Q: A phenylalanine sits among acidic residues on one helix of this target, a tetratricopeptide repeat-containing protein from Chitinophaga.

The target sequence is: MELNLEYNQAIRLLDAGREEEALLLLEKVLLTSIQNNDQVHVVRASVVLGEYFFNIGDGDAAGRHLERAIEAILTDDEAEELDFELNQARELLNNL

The starting design, a 64-residue minibinder, is: SEEERLARHQETREEYYRRLEALIGPERLAKVREKTQGMLFKNHVKYMERALREAREAAAAAAQ

Predicted structure:
């Protein structure tokens, strides 16, 4: 399955305010990306999940997701592609 | 409604893209579109406001 398409759908669900549906889909994207060794989608899903939990005050869950994101092993090209996401994850971790 | 909110979000995304394209051109904008296509709307706005600010500063510095 195309992880990018499922990830983008989860983003649309969050933007629409359909949080429970979006979280279920993001968890599926995260688990599938781990199984497939797709580090880009591990980072993408982890940063969105981490930000969600940060904003609702669940710092333990936020920390776990955000640490996964910054600890992902990326190529230089992947790290450049994801620089906004990684910087956001570092900023959120610093404010926990 | 959620459809109306999503439509307004899309209009705003496209407005940001037009404003940025005017400063950096279509080739550089295409890269920005790829980079921002998966962002939550609030993060799209954050990214594009920074990108617009940086593009305007670069233009001002070049004019000196």
């Amino acid at each position: 399955m195309e992880l990018n398409l499922e990830y983008n759908q989860a983003i649309r669900l969050l933007d629409a305010g359909r949080e429970e549906e979006a979280l279920l889909l993001l968890e599926k994207v995260l688990l599938t990306s781990i199984q497939n060794n797709d580090q880009v989608h591990v980072v993408r899903a982890s940063v969105v999940l981490g930000e969600y939990f940060f904003n609702i005050g669940d710092g333990d869950a936020a920390g776990r997701h955000l640490e996964r994101a910054i600890e992902a092993i990326l190529t230089d090209d992947e790290a450049e592609e994801l620089d906004f996401e990684l910087n956001q994850a570092r900023e959120l971790l610093n404010n926990l | 409604s959620e459809e109306e909110r999503l439509a307004r979000h899309q209009e705003t995304r496209e407005e940001y893209y037009r404003r940025l394209e005017a400063l950096i051109g279509p080739e550089r904008l295409a890269k920005v579109r790829e980079k921002t296509q998966g962002m939550l709307f609030k993060n799209h706005v954050k990214y594009m406001e920074r990108a617009l600010r940086e593009a305007r500063e670069a233009a001002a510095a070049a004019a000196q």

How do they meet?

A: All structures and changes in binding here come from computation, not measurement. That phenylalanine, target Phe84, meets the binder's third helix and the loop before it. The loop also covers target Ile11 and Leu14, while the binder's first helix lies by target Asp15 and Ala16. Each trial makes swaps in the template, meaning the best binder so far.

Q: Are Asn43 to Val and Tyr47 to Phe, in the third helix, favourable for binding?

A: No, they are predicted to be very unfavourable. Binder Asn43 hydrogen-bonds to target Glu51 and Gln88, and both original residues rest against target Phe84. The variant has no reliable placement. Valine cannot make those side-chain bonds, a plausible cause, though tyrosine's hydroxyl disappears too.

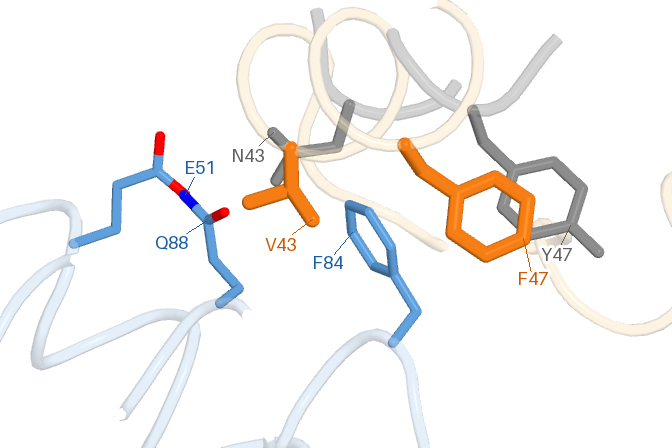
Asn43 to Val and Tyr47 to Phe, with old side chains gray, new ones orange, and target Glu51, Phe84 and Gln88 blue. Here and below, any dashes link polar atoms that lie close in one sampled model; the discussion ignores those that don't recur across predictions.

Q: For Phe41 to Leu with Lys46 to Asp, in the same helix, which way does binding move?

A: Sharply downward in the prediction, with no dependable complex. Binder Phe41 bonds through its backbone to target Asp15, while Lys46 touches target Phe84 and pairs with target Glu91. Aspartate may turn that attraction into repulsion.

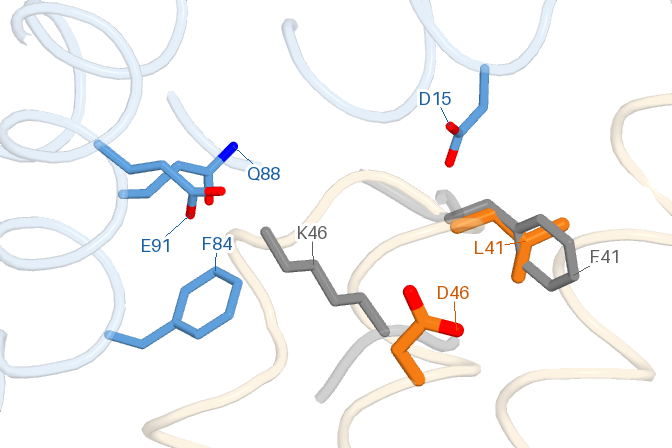
Lys46 to Asp and Phe41 to Leu, with target Asp15, Phe84, Gln88 and Glu91.

Q: Would Glu2 to Asp, Arg5 to Leu and Gly38 to Val make a stronger or weaker binder?

A: Much weaker, as modelled, and its position is uncertain. In the binder's first helix, Glu2 pairs with target Arg18 and Arg5 bonds to target Ala16's backbone. In its second, Gly38's backbone bonds to target Tyr7. Valine might crowd that approach, but the three effects cannot be separated.

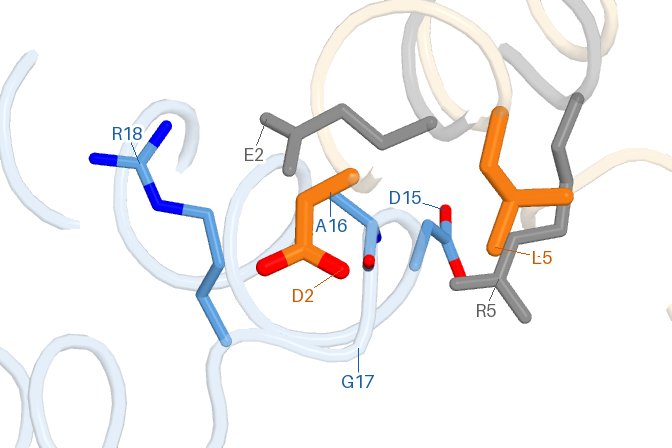
Arg5 to Leu and Glu2 to Asp, overlaid on the template's pose, with target Asp15, Ala16 and Arg18.

Q: Give me a call on Leu6 to Gln, Lys35 to Glu and Lys46 to Tyr, one per helix: keep, cut or indifferent?

A: Cut; predicted binding worsens greatly, and no convincing arrangement emerges. Binder Leu6 lies against target Asp15 and Ala16, and the lysines form salt bridges with target Asp83 and Glu91. Giving up both positive charges probably suits this acidic surface poorly.

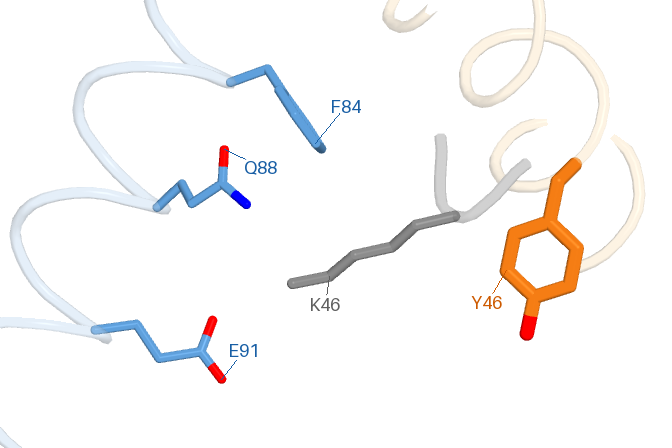
Lys46 to Tyr, overlaid on the template's pose, with target Phe84, Gln88 and Glu91.

Q: Is Arg5 to Glu with Lys42 to Ser a favourable change?

A: No, the computed result is strongly unfavourable, with no trustworthy docking. Binder Lys42, in the third helix, forms a salt bridge with target Glu51 that short, neutral serine cannot replace. Nor can glutamate donate arginine's hydrogen bond to the target backbone.

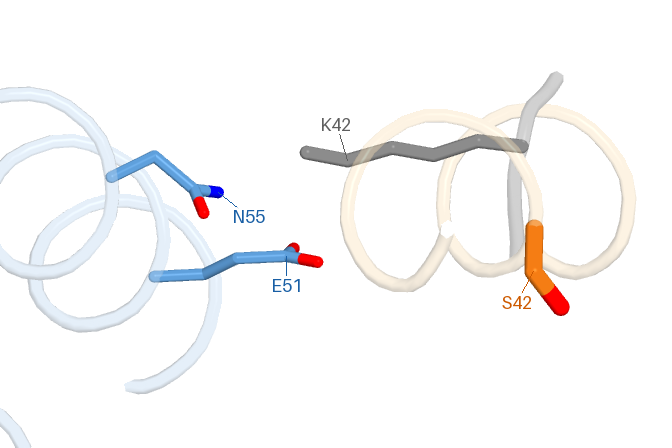
Lys42 to Ser, with target Glu51 and Asn55.

Q: In which direction do Asn43 to Ile and Tyr47 to Leu take binding?

A: Far downward, by prediction, leaving the binding mode unresolved. Both side chains are hydrophobic, but isoleucine offers no polar partner to target Glu51 or Gln88, and leucine offers no aromatic ring to target Phe84. Either loss could matter.

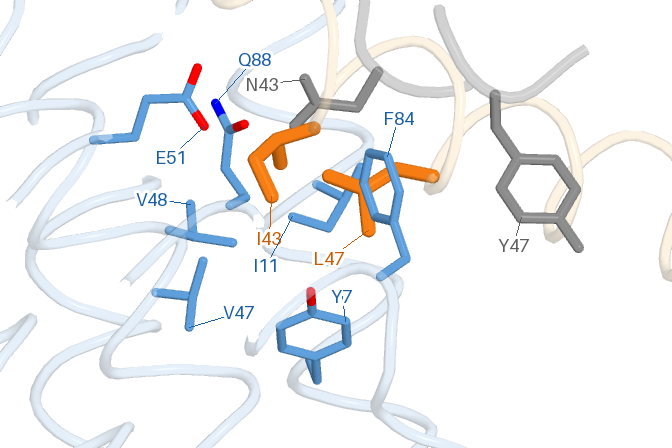
Asn43 to Ile and Tyr47 to Leu, with target residues including Glu51, Phe84 and Gln88.

Q: With Glu2 to Gln and Asn43 to Leu, is the binder stronger or weaker?

A: It is expected to be much weaker, and cannot be placed with confidence. Glutamine lacks the charge that pairs with target Arg18. Another hydrophobic residue at binder position 43 suggests that its hydrogen bonds matter, although each such swap comes with a companion.

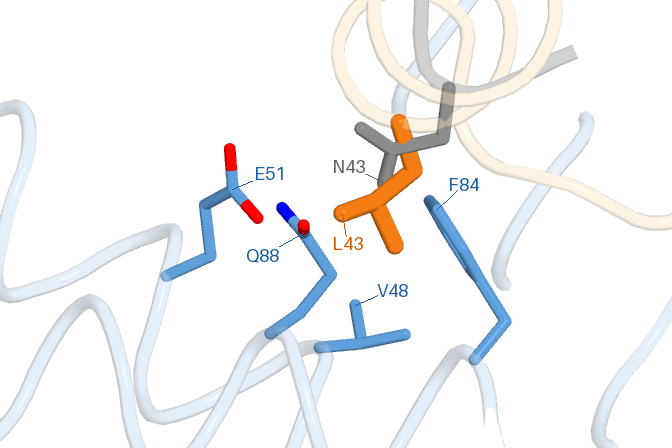
Asn43 to Leu, with target Val48, Glu51, Phe84 and Gln88.

Q: Keep or cut Glu2 to Lys with Phe41 to Tyr?

A: Cut; modelled binding is far worse. Binder Tyr41 retains the backbone bond to target Asp15, but Lys2 only grazes target Ala16 and Arg18, and the salt bridge is gone. Like charges may repel there, or the added hydroxyl may carry a cost of its own.

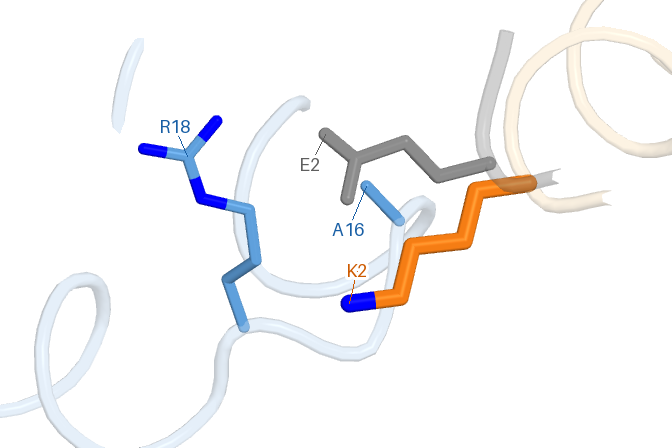
Glu2 to Lys, with target Ala16 and Arg18.

Q: Are His9 to Gln and Ala22 to Glu in the first helix, with Met39 to Ile in the loop, favourable?

A: Yes, they are predicted to be favourable, and this becomes the template. Binder His9 only brushes target Asp15, whereas Gln9 hydrogen-bonds to its backbone. Binder Ile39 takes over methionine's contact with target Phe84, perhaps usefully with less flexibility, and Glu22 makes no lasting contact. The gain comes despite binder Asn43 losing target Gln88 and Lys46 losing target Phe84 and Glu91. No single swap can take the credit.

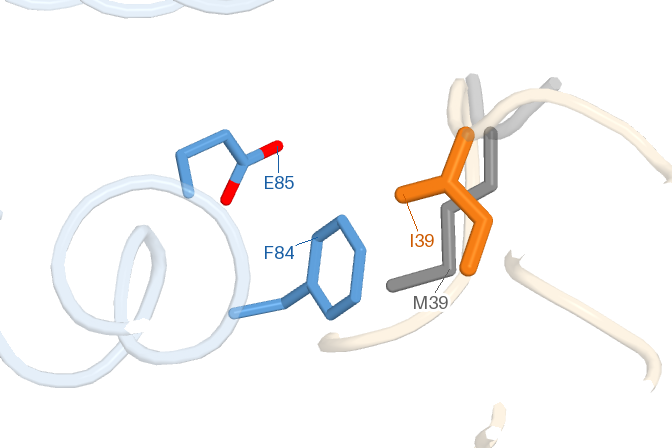
Met39 to Ile, with target Phe84 and Glu85.

Q: Which way does binding go with His44 to Phe and Lys46 to Gln, in the third helix?

A: Upward in the prediction, so both join the template. Binder Gln46 settles against target Phe84, where lysine no longer holds on. Binder Phe44 has no persistent target contact, so any contribution is presumably indirect. Binder Lys35 now engages target Glu85 and the backbone of target Glu81, and Lys42 adds packing against target Glu51. These gains may outweigh the first helix's lost links to target Arg18 and the backbone of target Asp15.

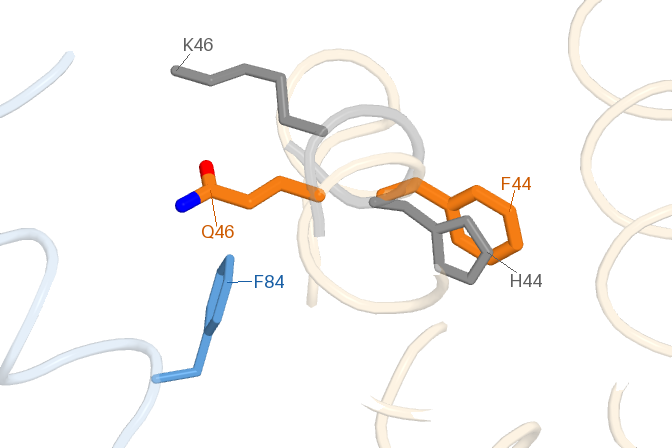
Lys46 to Gln and His44 to Phe, with target Phe84.

Q: Would Glu2 to Gln and Arg50 to Gln leave this template stronger or weaker?

A: Much weaker, as computed. Binder Arg50, in the third helix, forms a salt bridge with target Asp83 that glutamine loses. Binder Gln2 does touch target Arg18, but Lys35 returns to target Asp83, and both Lys35 and Lys42 give up their new contacts. The first helix's added contacts apparently do not compensate.

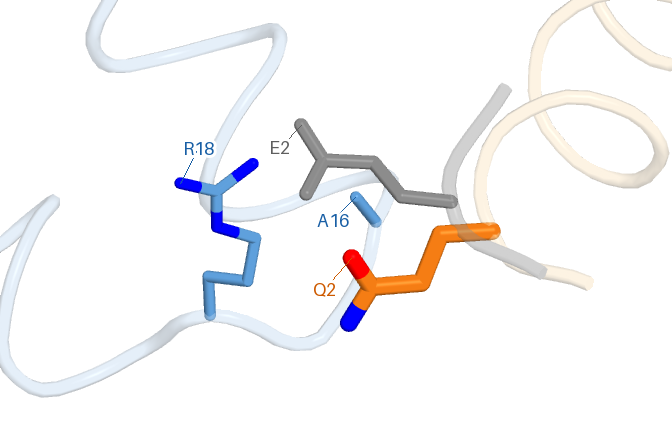
Glu2 to Gln, with the template overlaid on the new pose, beside target Ala16 and Arg18.

Q: What is the call on Glu11 to Ala in the first helix and Ala59 to Glu in the third?

A: Cut; predicted binding worsens. Neither position steadily touches the target, before or after. Binder Glu2 regains target Arg18, while binder Lys35 and Lys42 lose their recent gains. The contacts do not explain how these swaps cause that.

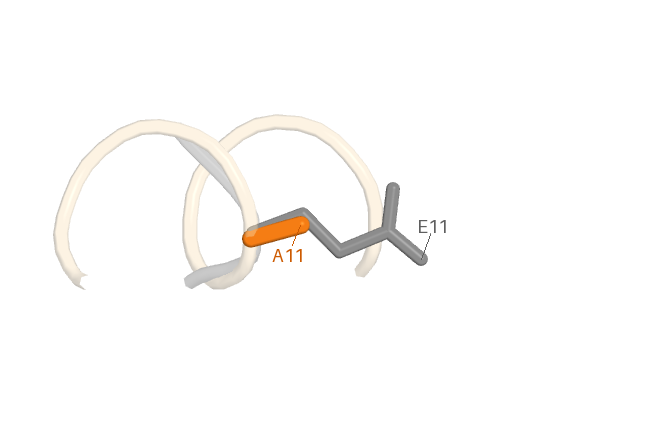
Glu11 to Ala, with the template overlaid on the new pose and no target residue near enough to draw.

Q: Is the combination of Leu6 to Met, Phe41 to Trp and Tyr47 to Val favourable?

A: No, it is modelled as highly unfavourable, without a credible bound position. In the template these residues meet target Ala16, Asp15 and Phe84, respectively. Tryptophan's bulk might disturb the backbone bond, and valine may be too short to reach the target's ring.

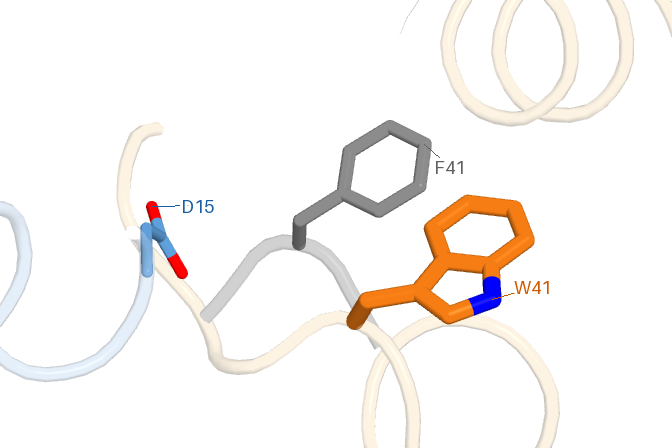
Phe41 to Trp, with target Asp15.

Q: For Arg13 to Met, Asn43 to His and Arg50 to Lys, what is the direction?

A: Steeply downward, by prediction. Binder His43 looks well accommodated, bonding to target Glu51 and Gln88 and touching target Phe84. But the salt bridges from binder Arg13, in the first helix, to target Asp15 and from Arg50 to target Asp83 both vanish, as does Lys35's to target Glu85. Lysine preserves the charge at position 50, so arginine's reach or shape may count.

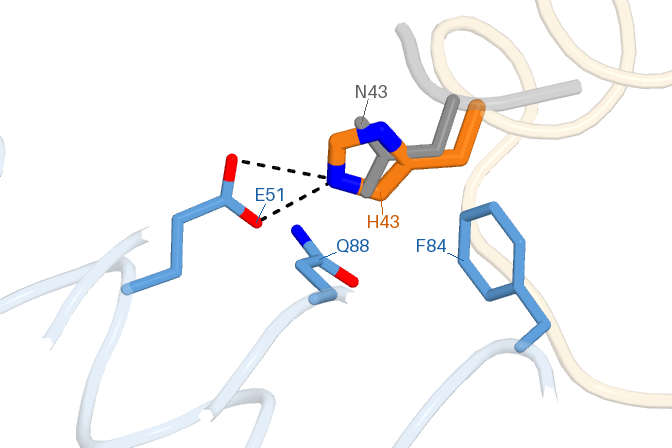
Asn43 to His, with target Glu51, Phe84 and Gln88.

Q: Is the binder stronger or weaker with Leu40 to Tyr, in the loop, and Arg50 to Trp?

A: Far weaker is the expectation, with no settled placement. Binder Leu40 nestles against target Ile11 and Leu14, a hydrophobic patch where tyrosine may be too large. Tryptophan also removes the charge facing target Asp83.

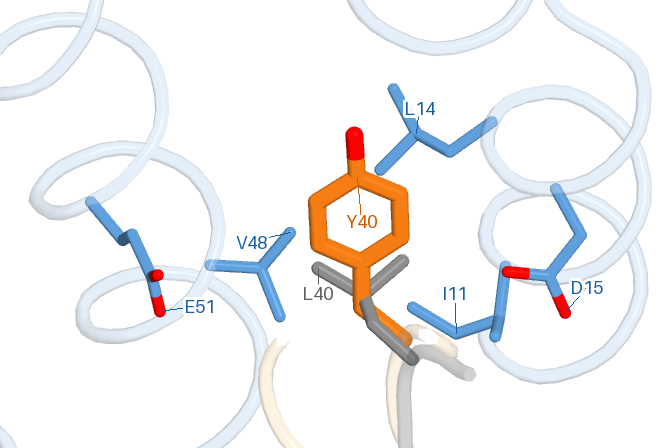
Leu40 to Tyr, with target residues including Ile11, Leu14 and Val48.

Q: Keep or cut Arg5 to Tyr, Gln37 to Thr and Gln46 to Ala?

A: Cut; computed binding falls a long way. In the binder's second helix, Thr37 gains a backbone bond to target Arg44, where Gln37 only skims the target. However, Tyr5 loses the bond to target Ala16, Ala46 falls short of target Phe84, and Lys35 releases target Glu81 and Glu85. Those losses seem to dominate.

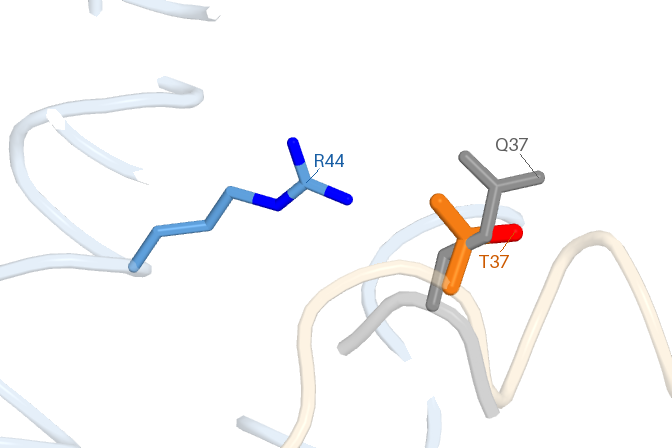
Gln37 to Thr, with the template overlaid on the new pose, beside target Arg44.

Q: Would Lys42 to Asn with Arg50 to Glu be favourable?

A: No, very unfavourable in the prediction, and the complex is ill defined. The swaps remove the positive partners of target Glu51 and Asp83, and the new glutamate probably adds repulsion.

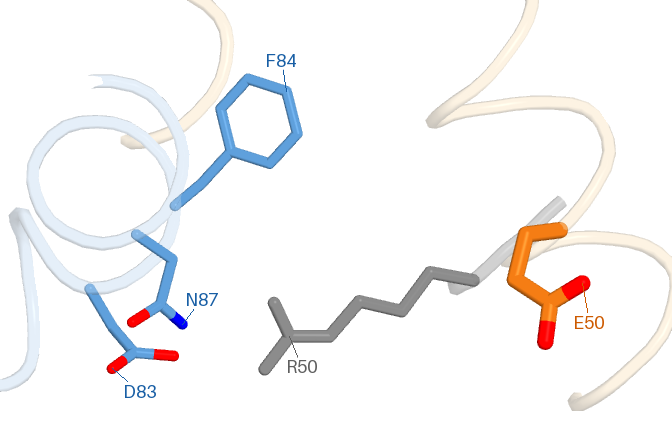
Arg50 to Glu, with target Asp83, Phe84 and Asn87.

Q: Where does binding head with Gln9 to Met, Leu40 to Phe and Arg50 to Lys?

A: Sharply downward, as modelled, with no reliable geometry. Binder Gln9 only grazes target Asp15 in this template, so suspicion falls more on the other swaps. A ring may again fit poorly against target Ile11 and Leu14, and lysine may again miss target Asp83.

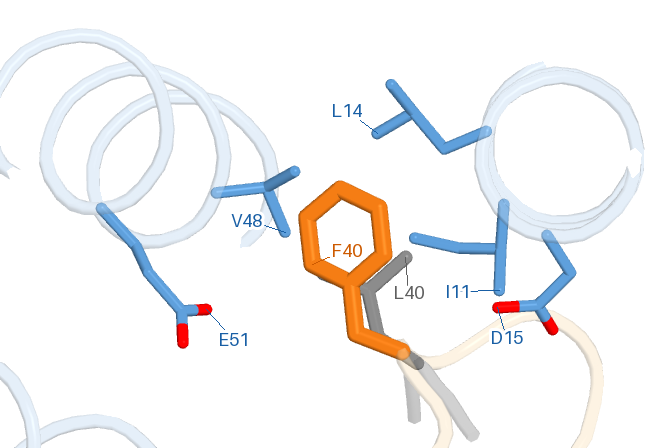
Leu40 to Phe, overlaid on the template's pose, with target residues including Ile11 and Leu14.

Q: Do Arg5 to Leu and Lys42 to Glu give a stronger or weaker binder?

A: A much weaker one, by prediction, and it shifts on the target. Binder Leu5 loses the bond to target Ala16, and Glu42 holds no contact, plausibly repelled by target Glu51. Binder Leu6 and Lys35 lose their partners too.

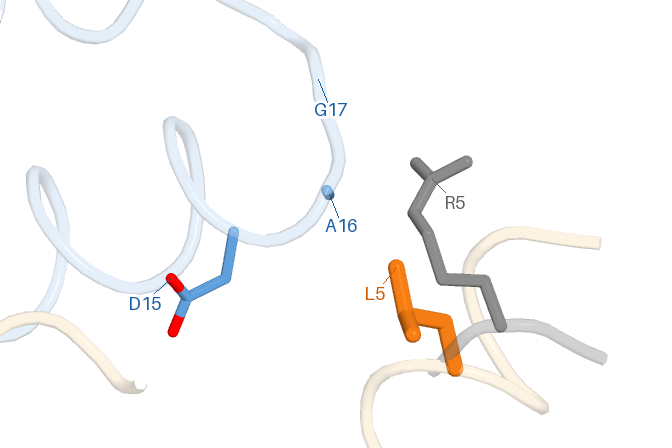
Arg5 to Leu, with target Asp15, Ala16 and Gly17.

Q: Which design comes out best overall?

A: The template carrying His9 to Gln, Ala22 to Glu, Met39 to Ile, His44 to Phe and Lys46 to Gln. It is predicted to bind far better than the start, with a confidently modelled interface.

Its sequence is: SEEERLARQQETREEYYRRLEELIGPERLAKVREKTQGILFKNFVQYMERALREAREAAAAAAQ

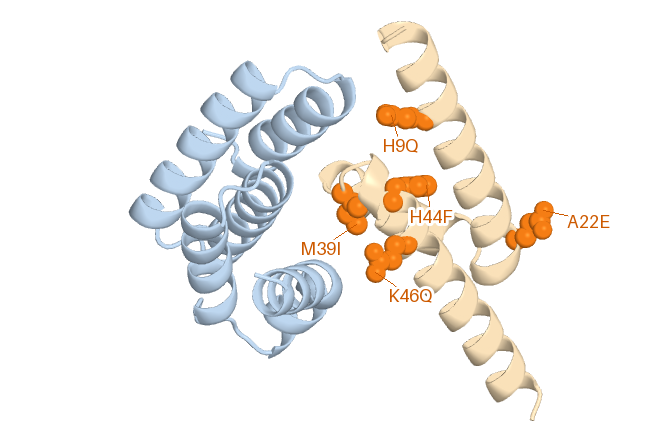
The whole final complex, with the target pale blue, the binder pale orange and side chains that differ from the start as orange spheres.

Q: What does this target want from a binder?

A: The predictions favour surrounding target Phe84 with a mix of hydrophobic, aromatic and neutral polar side chains: binder Ile39, Asn43, Gln46 and Tyr47, with Asn43 also bonding to target Glu51. They favour leucine at binder position 40 against target Ile11 and Leu14, and positive charges at binder Arg13, Lys35, Lys42 and Arg50, facing target Asp15, Glu85, Glu51 and Asp83, respectively. Binder Arg5 and Leu6 hold target Ala16, while the backbones of binder Gly38 and Phe41 bond to target Tyr7 and Asp15.

They disfavour designs that remove or reverse those charges, shorten Arg50 to lysine, or put aliphatic residues at binder position 43 or aromatic rings at 40. Because every trial combines swaps, each of these preferences remains an inference.